Designing a minibinder against an antibiotic biosynthesis monooxygenase

The target is an antibiotic biosynthesis monooxygenase from Hyphomicrobiales, or possibly one domain of it.

Target sequence: MSLYTILVEFDIKPGHEHEFAQLVTENAQKSVEVEPGCHQFDVWTCSQNPQTFVLYEIYENEAAFRDHMSVEHFKLFDAAIGDMVADKRVRRLLPTADAAA

Its site combines an exposed strand with a neighbouring helical surface. The starting binder, an 84-residue miniprotein, paired its second strand with the target's strand and laid its first helix against that surface.

Starting binder: GKYILEIEIKKKNGFSGALLFFSEALGENAEVVEGSINAKKTIKFKFLVDEEEKVSKEEIKKIIREAAKELGIKNIKISFRRLN

Folding the sequences together gives this model.
Amino acid sequence: MSLYTILVEFDIKPGHEHEFAQLVTENAQKSVEVEPGCHQFDVWTCSQNPQTFVLYEIYENEAAFRDHMSVEHFKLFDAAIGDMVADKRVRRLLPTADAAA
Amino acid sequence: GKYILEIEIKKKNGFSGALLFFSEALGENAEVVEGSINAKKTIKFKFLVDEEEKVSKEEIKKIIREAAKELGIKNIKISFRRLN
Repeated sequence: MSLYTILVEFDIKPGHEHEFAQLVTENAQKSVEVEPGCHQFDVWTCSQNPQTFVLYEIYENEAAFRDHMSVEHFKLFDAAIGDMVADKRVRRLLPTADAAA
Repeated sequence: GKYILEIEIKKKNGFSGALLFFSEALGENAEVVEGSINAKKTIKFKFLVDEEEKVSKEEIKKIIREAAKELGIKNIKISFRRLN
């Protein structure tokens, strides 16, 4: 079975960048530490746009991704960041081999 | 055939909770493709649906409208776009 890869992009409201970076990093570290189905959770910012954050997440499968959205540390993170976020996009990614018909 | 199910709602907060709720309600009938929320609090979800081995579009609409009711969402747009 192939792993389940998610790409998340956040555009953060001006003045919230540092607090968001702290919260999202803590959520990423906790996710890998305590969720057996979360294999990787990398957080990036754009070099010329510090308000844009990109998350690269790899889960065991779709059920593990659903579990991630259900765990306490995610719910606390999600609630804490609500008013900081101007825009959010979540995409399911496929390996290029699986995308070929 | 396969098609993209698109759901559009207005909701101030709870993007991830809504994504989870609709994904669980659809279950095996659909796979998550994409989700977004913009500054105007418009939430859009895209799911991949395979009609040949799945429930009908009308059954899918029923599932989505019932889930929207449980979330307290009064205005929901549902559309389908064929892939093949």

All structures and binding outcomes here were computed, and none was checked by experiment. Substitutions were always in the binder, and each mutant was built on the best design so far and compared with it.

1. Gly35 to Ala. This strand glycine formed backbone hydrogen bonds with target Val90. The substitution was predicted to strengthen the interaction and was kept. The pairing persisted, while binder Ser16, Glu31 and Val32 gained polar contacts with target Asp78, Arg92 and Glu62, respectively. Alanine is less flexible than glycine and probably steadied the strand.

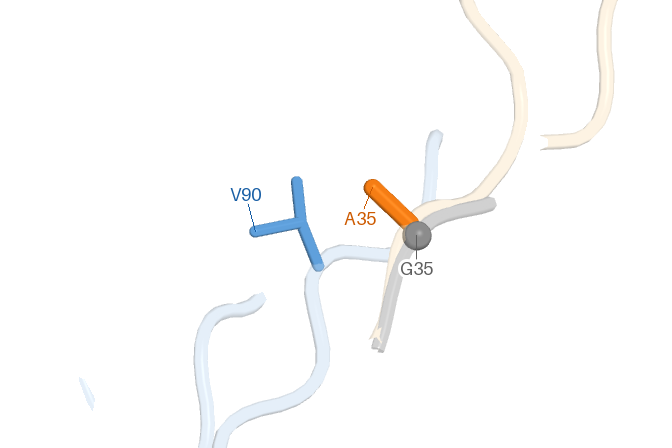
Gly35 to Ala beside target Val90, with the old side chain gray, the new one orange and target residues blue. Here and below, any dashes link polar atoms that lie close in one sampled model; only those that persist from model to model count as bonds in the text.

2. Ala30 to Arg. This loop alanine grazed target Glu62 and Arg66. The mutant's complex was expected to form less readily. The arginine found no lasting partner, and hydrogen bonds from binder Ser23 and Gly27 to target Arg66 disappeared, as did the Ser16 bond to target Asp78. A long side chain may have disturbed the loop.

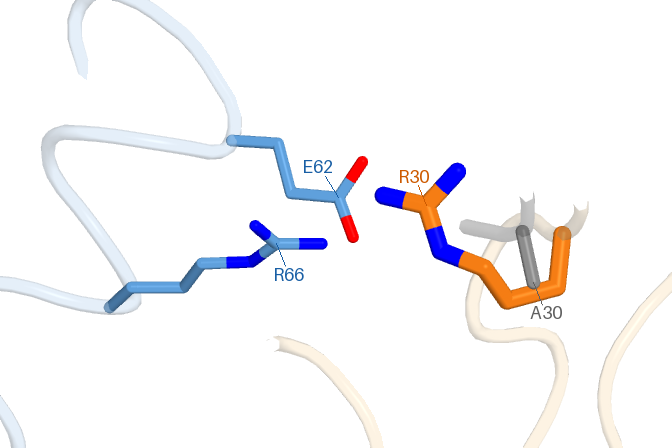
Ala30 to Arg, with target Glu62 and Arg66.

3. Ala30 to Val and Lys41 to Val. Ala30 lay at the fringe of the site, and Lys41 brushed target Val85. Carrying both, the binder was severely impaired in predicted binding. Neither valine engaged the target, and binder Ser16, Leu20 and Ser23 all lost contacts, suggesting that the helix had shifted.

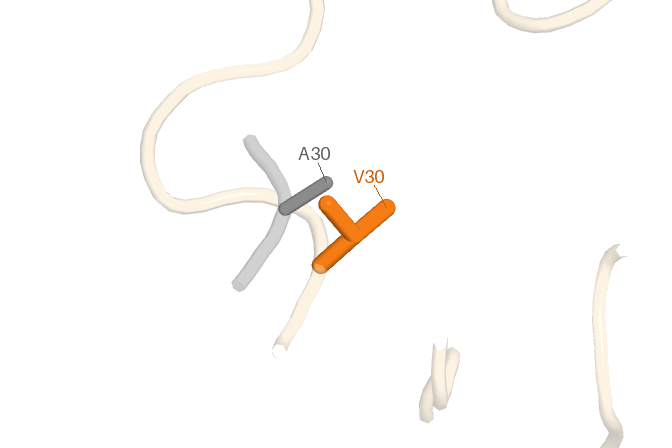
Ala30 to Val, with no target residue close enough to draw.

4. Glu31 to Phe and Glu34 to Asn. Glu31 formed a salt bridge with target Arg92, though close to the like-charged Glu62; Glu34 bridged to target Arg89 and leaned on Arg91. In the model, this pair seemed to hurt binding badly. Phe31 rested against Glu62, while Asn34 only skimmed Val90 and Arg91. Losing the salt bridges to this arginine-rich strand was the likely cost.

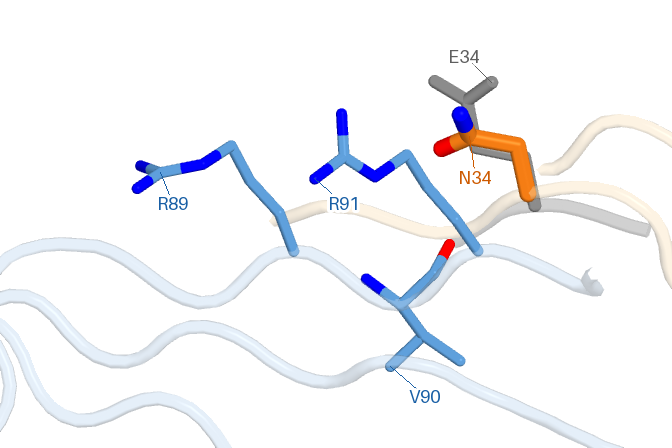
Glu34 to Asn, with target Arg89, Val90 and Arg91.

5. Leu19 to Met and Ala30 to Leu. Leu19, in the helix, lay against target Met69, and Ala30 lightly met target Glu62 and Arg66. Together the substitutions greatly weakened the predicted interaction. Met19 reached target Phe65, Met69 and Val90, but Leu30 held nothing, and binder Ser16, Leu20 and Ser23 again lost contacts. The resemblance to mutant 3 pointed toward crowding at position 30, without clearing the methionine.

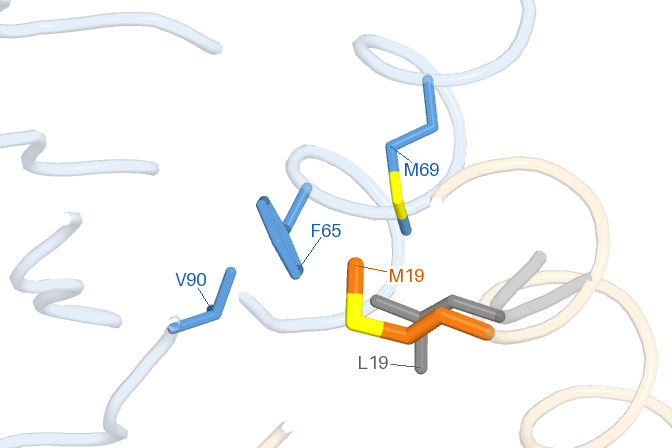
Leu19 to Met, with target Phe65, Met69 and Val90.

6. Ala39 to Pro and Thr42 to Ile. Ala39 hydrogen-bonded backbone to backbone with target Ala86, whereas Thr42 had no regular partner. The complex was expected to form about as readily. Proline, which lacks an amide hydrogen, gave up that bond and just grazed Ala86 and Asp87; Ile42 stayed out of contact. The end of the pairing apparently had some tolerance here.

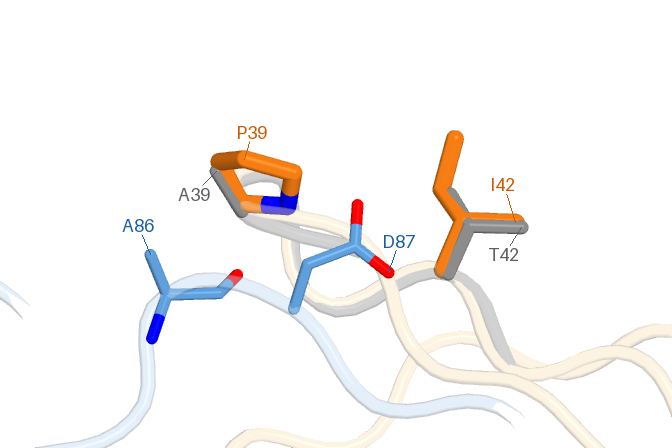
Ala39 to Pro and Thr42 to Ile, with target Ala86 and Asp87.

7. Ile37 to Tyr. The isoleucine paired with the backbone of target Lys88 and nestled against that residue. With tyrosine, the binder was essentially unchanged in predicted binding. The packing went but the backbone bonding stayed, which may have been enough for a residue that also suits strands.

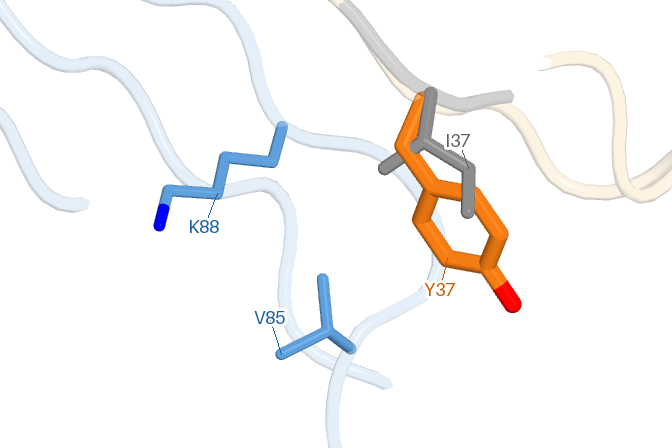
Ile37 to Tyr, with target Val85 and Lys88.

8. Leu20 to Ala and Glu31 to Leu. Leu20 covered target Arg66, Met69 and Ser70, and Glu31 bridged to target Arg92. This combination seemed to hurt modelled binding greatly. Ala20 hardly reached Arg66 and Met69, and Leu31 only brushed Glu62. Binder Ser16 and Ser23 found new contacts, but these presumably could not replace the lost packing, salt bridge and hydrogen bonds.

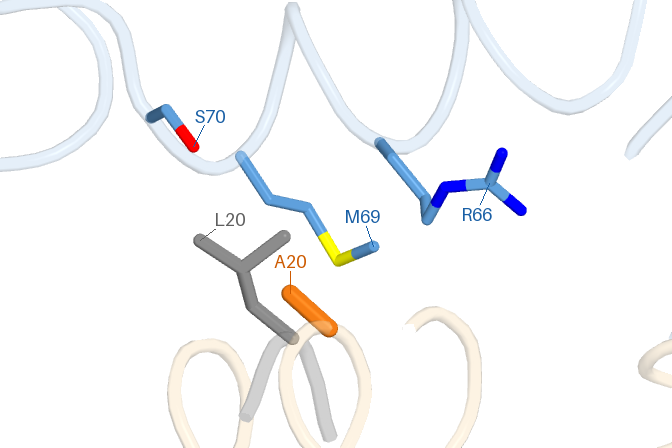
Leu20 to Ala, with target Arg66, Met69 and Ser70.

9. Glu34 to Arg. The glutamate had a salt bridge to target Arg89 and lay along Arg91. Reversing its charge sharply weakened the predicted interaction. Arg34 still lay along Arg91, now positive against positive, and binder Ser23 lost its hydrogen bond to target Arg66. Attraction had probably become repulsion, and this single substitution supported the case for an acid here.

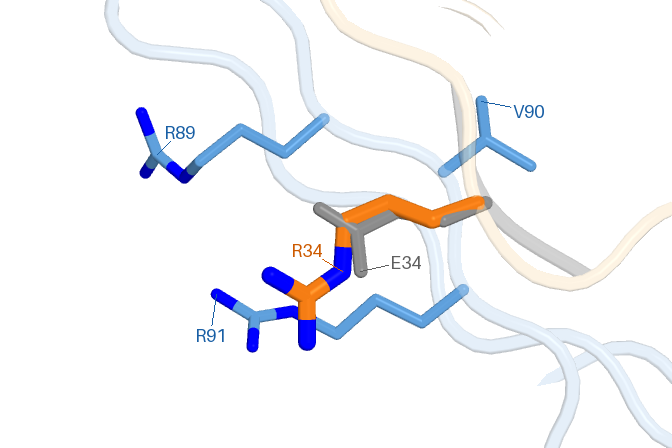
Glu34 to Arg, with target Arg89, Val90 and Arg91.

10. Glu24 to Lys and Ile37 to Val. Glu24 made glancing contact with target Arg66, while Ile37 paired with and pressed against target Lys88. The complex was expected to form more readily, and both substitutions were carried forward. Lys24 skimmed Arg66 and Ser70, and Val37 preserved the isoleucine's contacts. Such small differences did not explain the gain or show which change produced it.

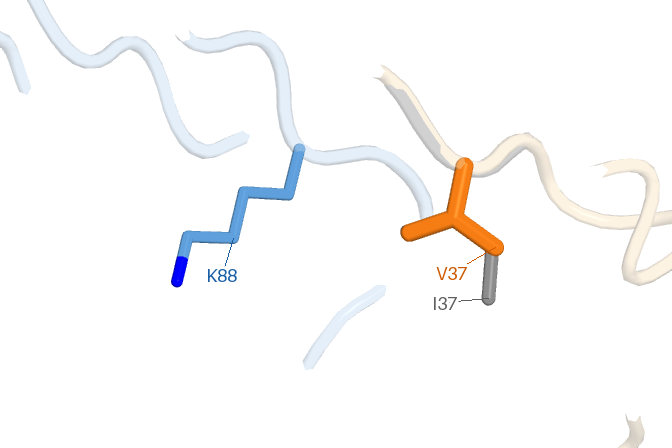
Ile37 to Val, with target Lys88.

11. Glu28 to Asp and Glu58 to Lys. Neither glutamate, one in a loop and one in the second helix, consistently met the target. Carrying these changes, the binder was about unchanged in computed binding. The replacements also stayed clear. The salt bridge from binder Glu34 to target Arg89 dropped out, so avoiding positive charge at 34 may matter more than that particular bridge.

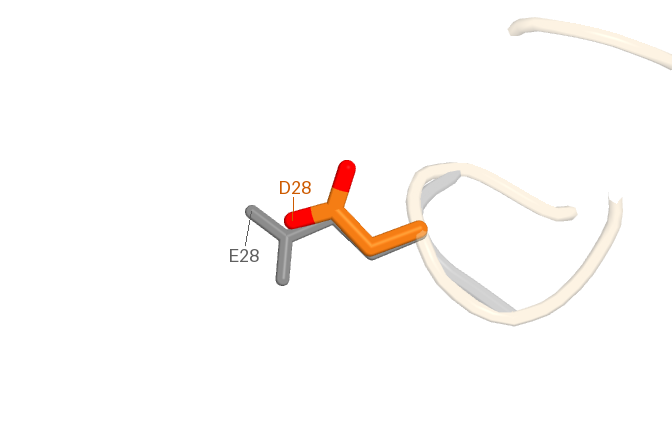
Glu28 to Asp, with no target residue near enough to show.

12. Leu20 to Asn and Val37 to Ile. Leu20 sat against target Arg66, Met69 and Ser70, and Val37 against target Lys88. The pair seemed to hurt binding in the prediction. Asn20 kept Met69 and hydrogen-bonded to Ser70, as did binder Lys24, while Ile37 retained the valine's contacts. Binder Leu19 lost target Phe65, and Val32 its bond to target Tyr4. The new polar contacts may have been a poor trade for nonpolar packing.

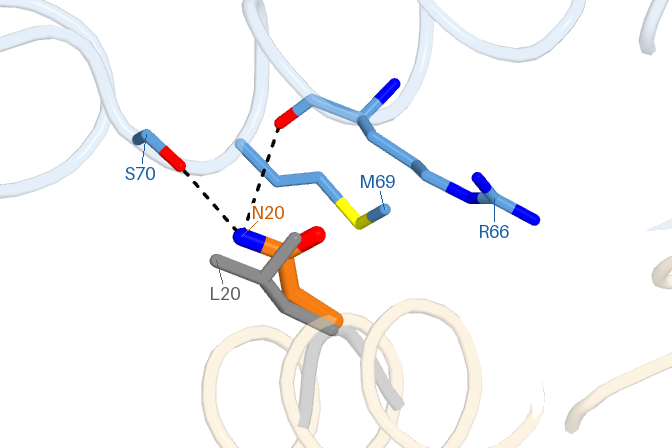
Leu20 to Asn, with target Arg66, Met69 and Ser70.

13. Val33 to Asp. The valine was paired with target Arg92 through the backbone. This substitution left the predicted interaction roughly as it was. Aspartate maintained the pairing but formed no salt bridge, suggesting that this position contributed mainly its backbone.

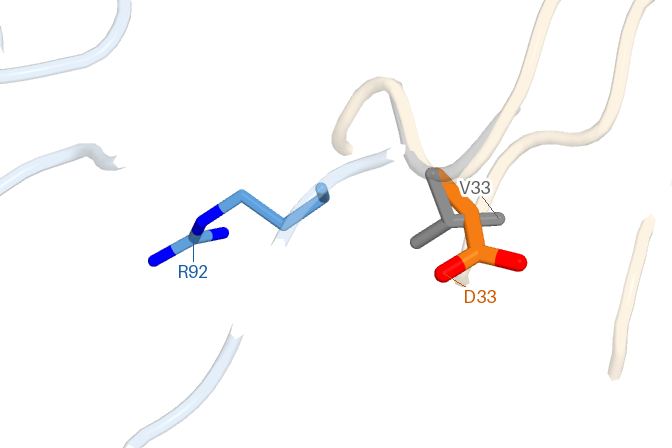
Val33 to Asp, with target Arg92.

14. Val37 to Ile and Ala39 to Pro. Val37 engaged target Lys88, and the Ala39 backbone now bonded to both target Ala86 and Asp87. The complex was expected to form less readily. Ile37 kept its contacts, but Pro39 lost those hydrogen bonds, and binder Val32 let go of target Tyr4. Proline may have had more to disrupt than in mutant 6, though the isoleucine could also have contributed.

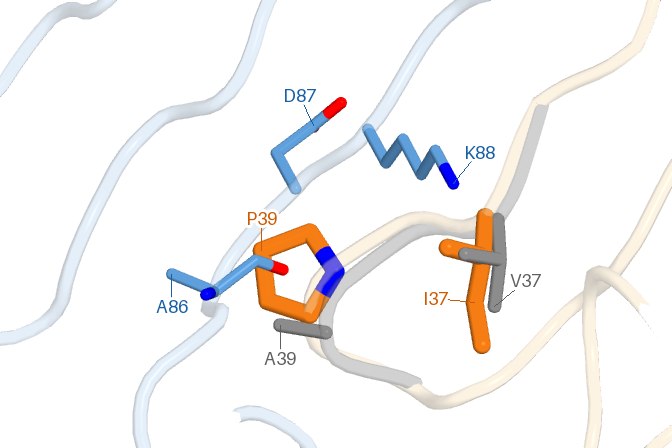
Val37 to Ile and Ala39 to Pro, with target Ala86, Asp87 and Lys88.

15. Ile9 to Phe and Asn13 to His. Neither the first-strand isoleucine nor the loop asparagine had a persistent target contact. Carrying both substitutions, the binder was improved in predicted binding and became the best design so far. Phe9 remained off the interface, His13 just reached target Asp83, and binder Val33 settled against target Arg92. An indirect effect on the fold was plausible, but neither change was tested alone.

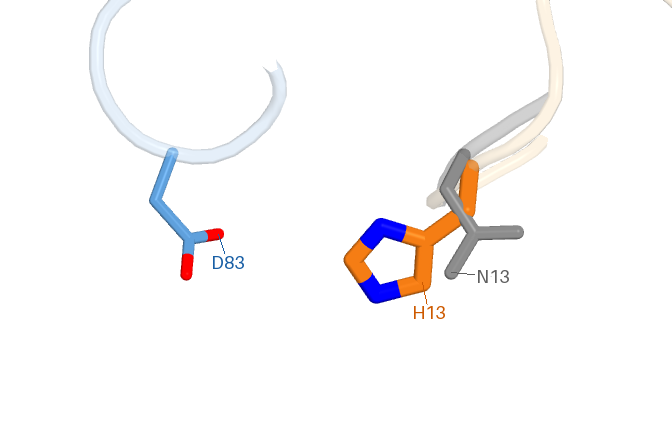
Asn13 to His, with target Asp83.

16. Leu20 to Asn and Ala39 to Pro. Leu20 rested on target Arg66, Met69 and Ser70, while Ala39 bonded to target Ala86 and Asp87. These changes seemed to hurt computed binding. Asn20 touched Met69 and, like binder Lys24, bonded to Ser70; Pro39 merely leaned on Ala86. Binder Ser16 lost target Asp78, so both helix and strand had probably loosened.

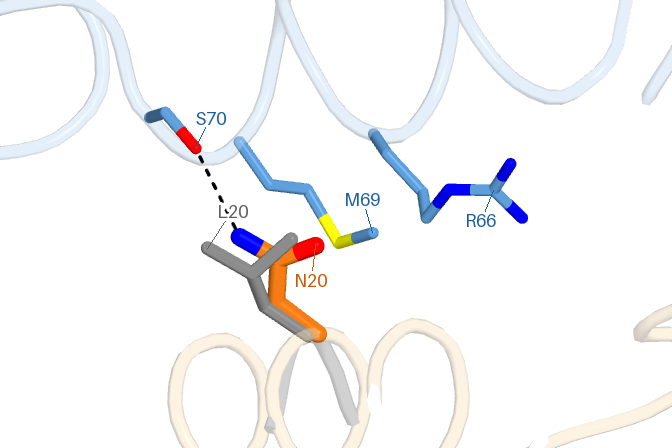
Leu20 to Asn beside target Arg66, Met69 and Ser70.

17. Val37 to Glu. The valine offered target Lys88 both backbone pairing and packing. Glutamate weakened the predicted interaction. Only the pairing survived, no salt bridge appeared, and binder Ser16 exchanged its bond to target Asp78 for contact with Met69. Since tyrosine had shed the same packing without penalty, glutamate's charge or lower strand preference was a likelier cause.

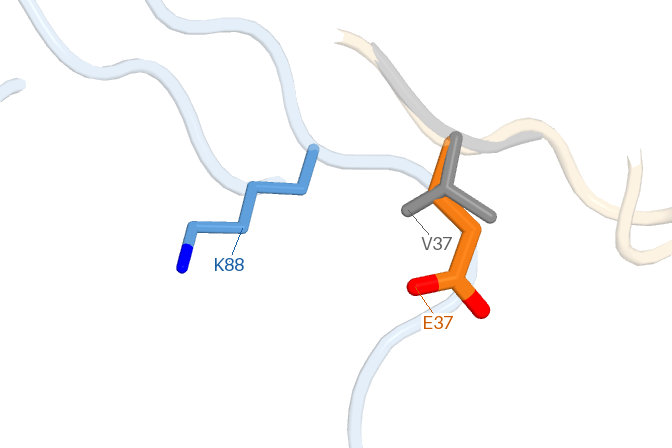
Val37 to Glu, with target Lys88.

18. Leu20 to Asn alone. The leucine spanned target Arg66, Met69 and Ser70. The complex was expected to form less readily. Asn20 still touched Arg66 and Met69 and hydrogen-bonded to Ser70, but binder Ser16 lost target Asp78. This isolated the asparagine's cost, and suggested that the patch preferred a sizeable hydrophobic side chain.

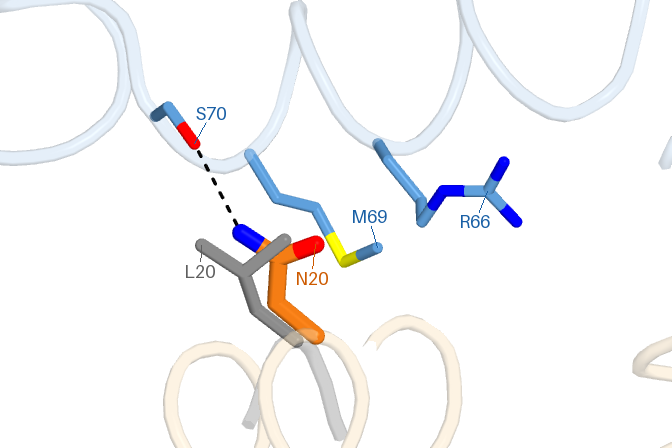
Leu20 to Asn near target Arg66, Met69 and Ser70.

19. Leu20 to Asn and Val37 to Ile, now with Phe9 and His13 present. As before, Leu20 lay on the target's helical surface and Val37 on target Lys88. The binder was impaired in predicted binding. Asn20 touched Arg66 and Met69 and bonded to Ser70 and the Arg66 backbone, while Ile37 matched the valine's contacts. Binder Lys24 leaned on Arg66, but Ser16 lost target Asp78. Extra hydrogen bonding again apparently failed to replace leucine.

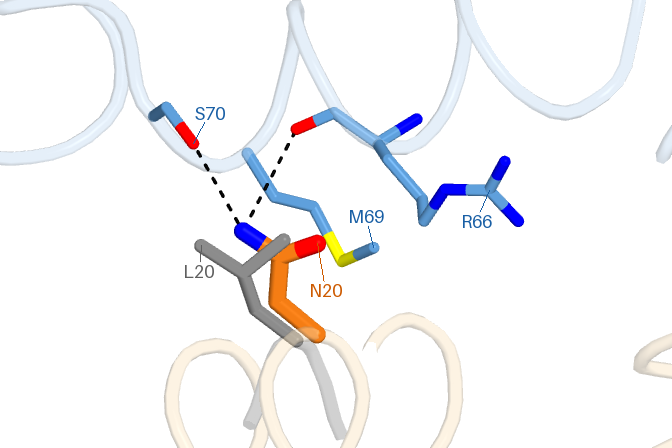
Leu20 to Asn, shown with target Arg66, Met69 and Ser70.

The best design overall was mutant 15, carrying Ile9 to Phe, Asn13 to His, Glu24 to Lys, Gly35 to Ala and Ile37 to Val. It was predicted to bind far better than the start, with a confidently modelled interface.

Final binder: GKYILEIEFKKKHGFSGALLFFSKALGENAEVVEASVNAKKTIKFKFLVDEEEKVSKEEIKKIIREAAKELGIKNIKISFRRLN

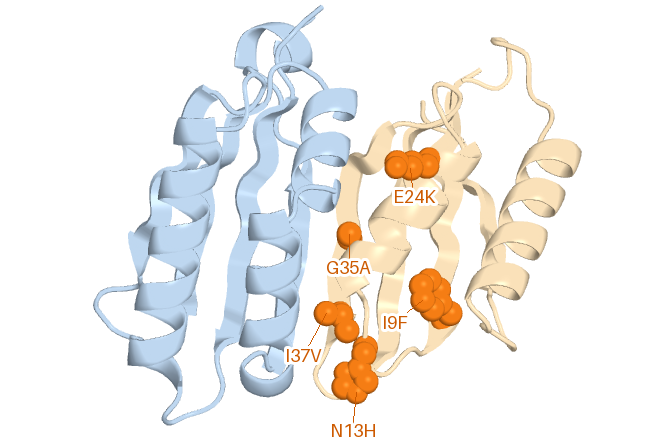
The final complex, with the target pale blue, the binder pale orange and side chains that differ from the start as orange spheres.

For this target, the predictions favored a binder whose positions 33, 35, 37 and 39 paired through the backbone with target Arg92, Val90, Lys88 and Ala86. Alanine beat glycine at 35, and position 37 suited an uncharged, strand-friendly residue such as valine. Glutamates at binder 31 and 34 complemented the target's arginines, although 31 was never changed alone.

On the binder helix, the favored arrangement had Phe15 against target Lys88, Leu19 against Phe65 and Met69, and Leu20 across Arg66, Met69 and Ser70. Small polar Ser16 bonded to target Asp78 and Lys88, and Ser23 to Arg66. The predictions argued against positive charge at binder 34, glutamate at 37, a polar or shortened side chain at 20, and probably anything larger than alanine at 30. Proline at 39 was tolerated in one pairing but brought no evident benefit.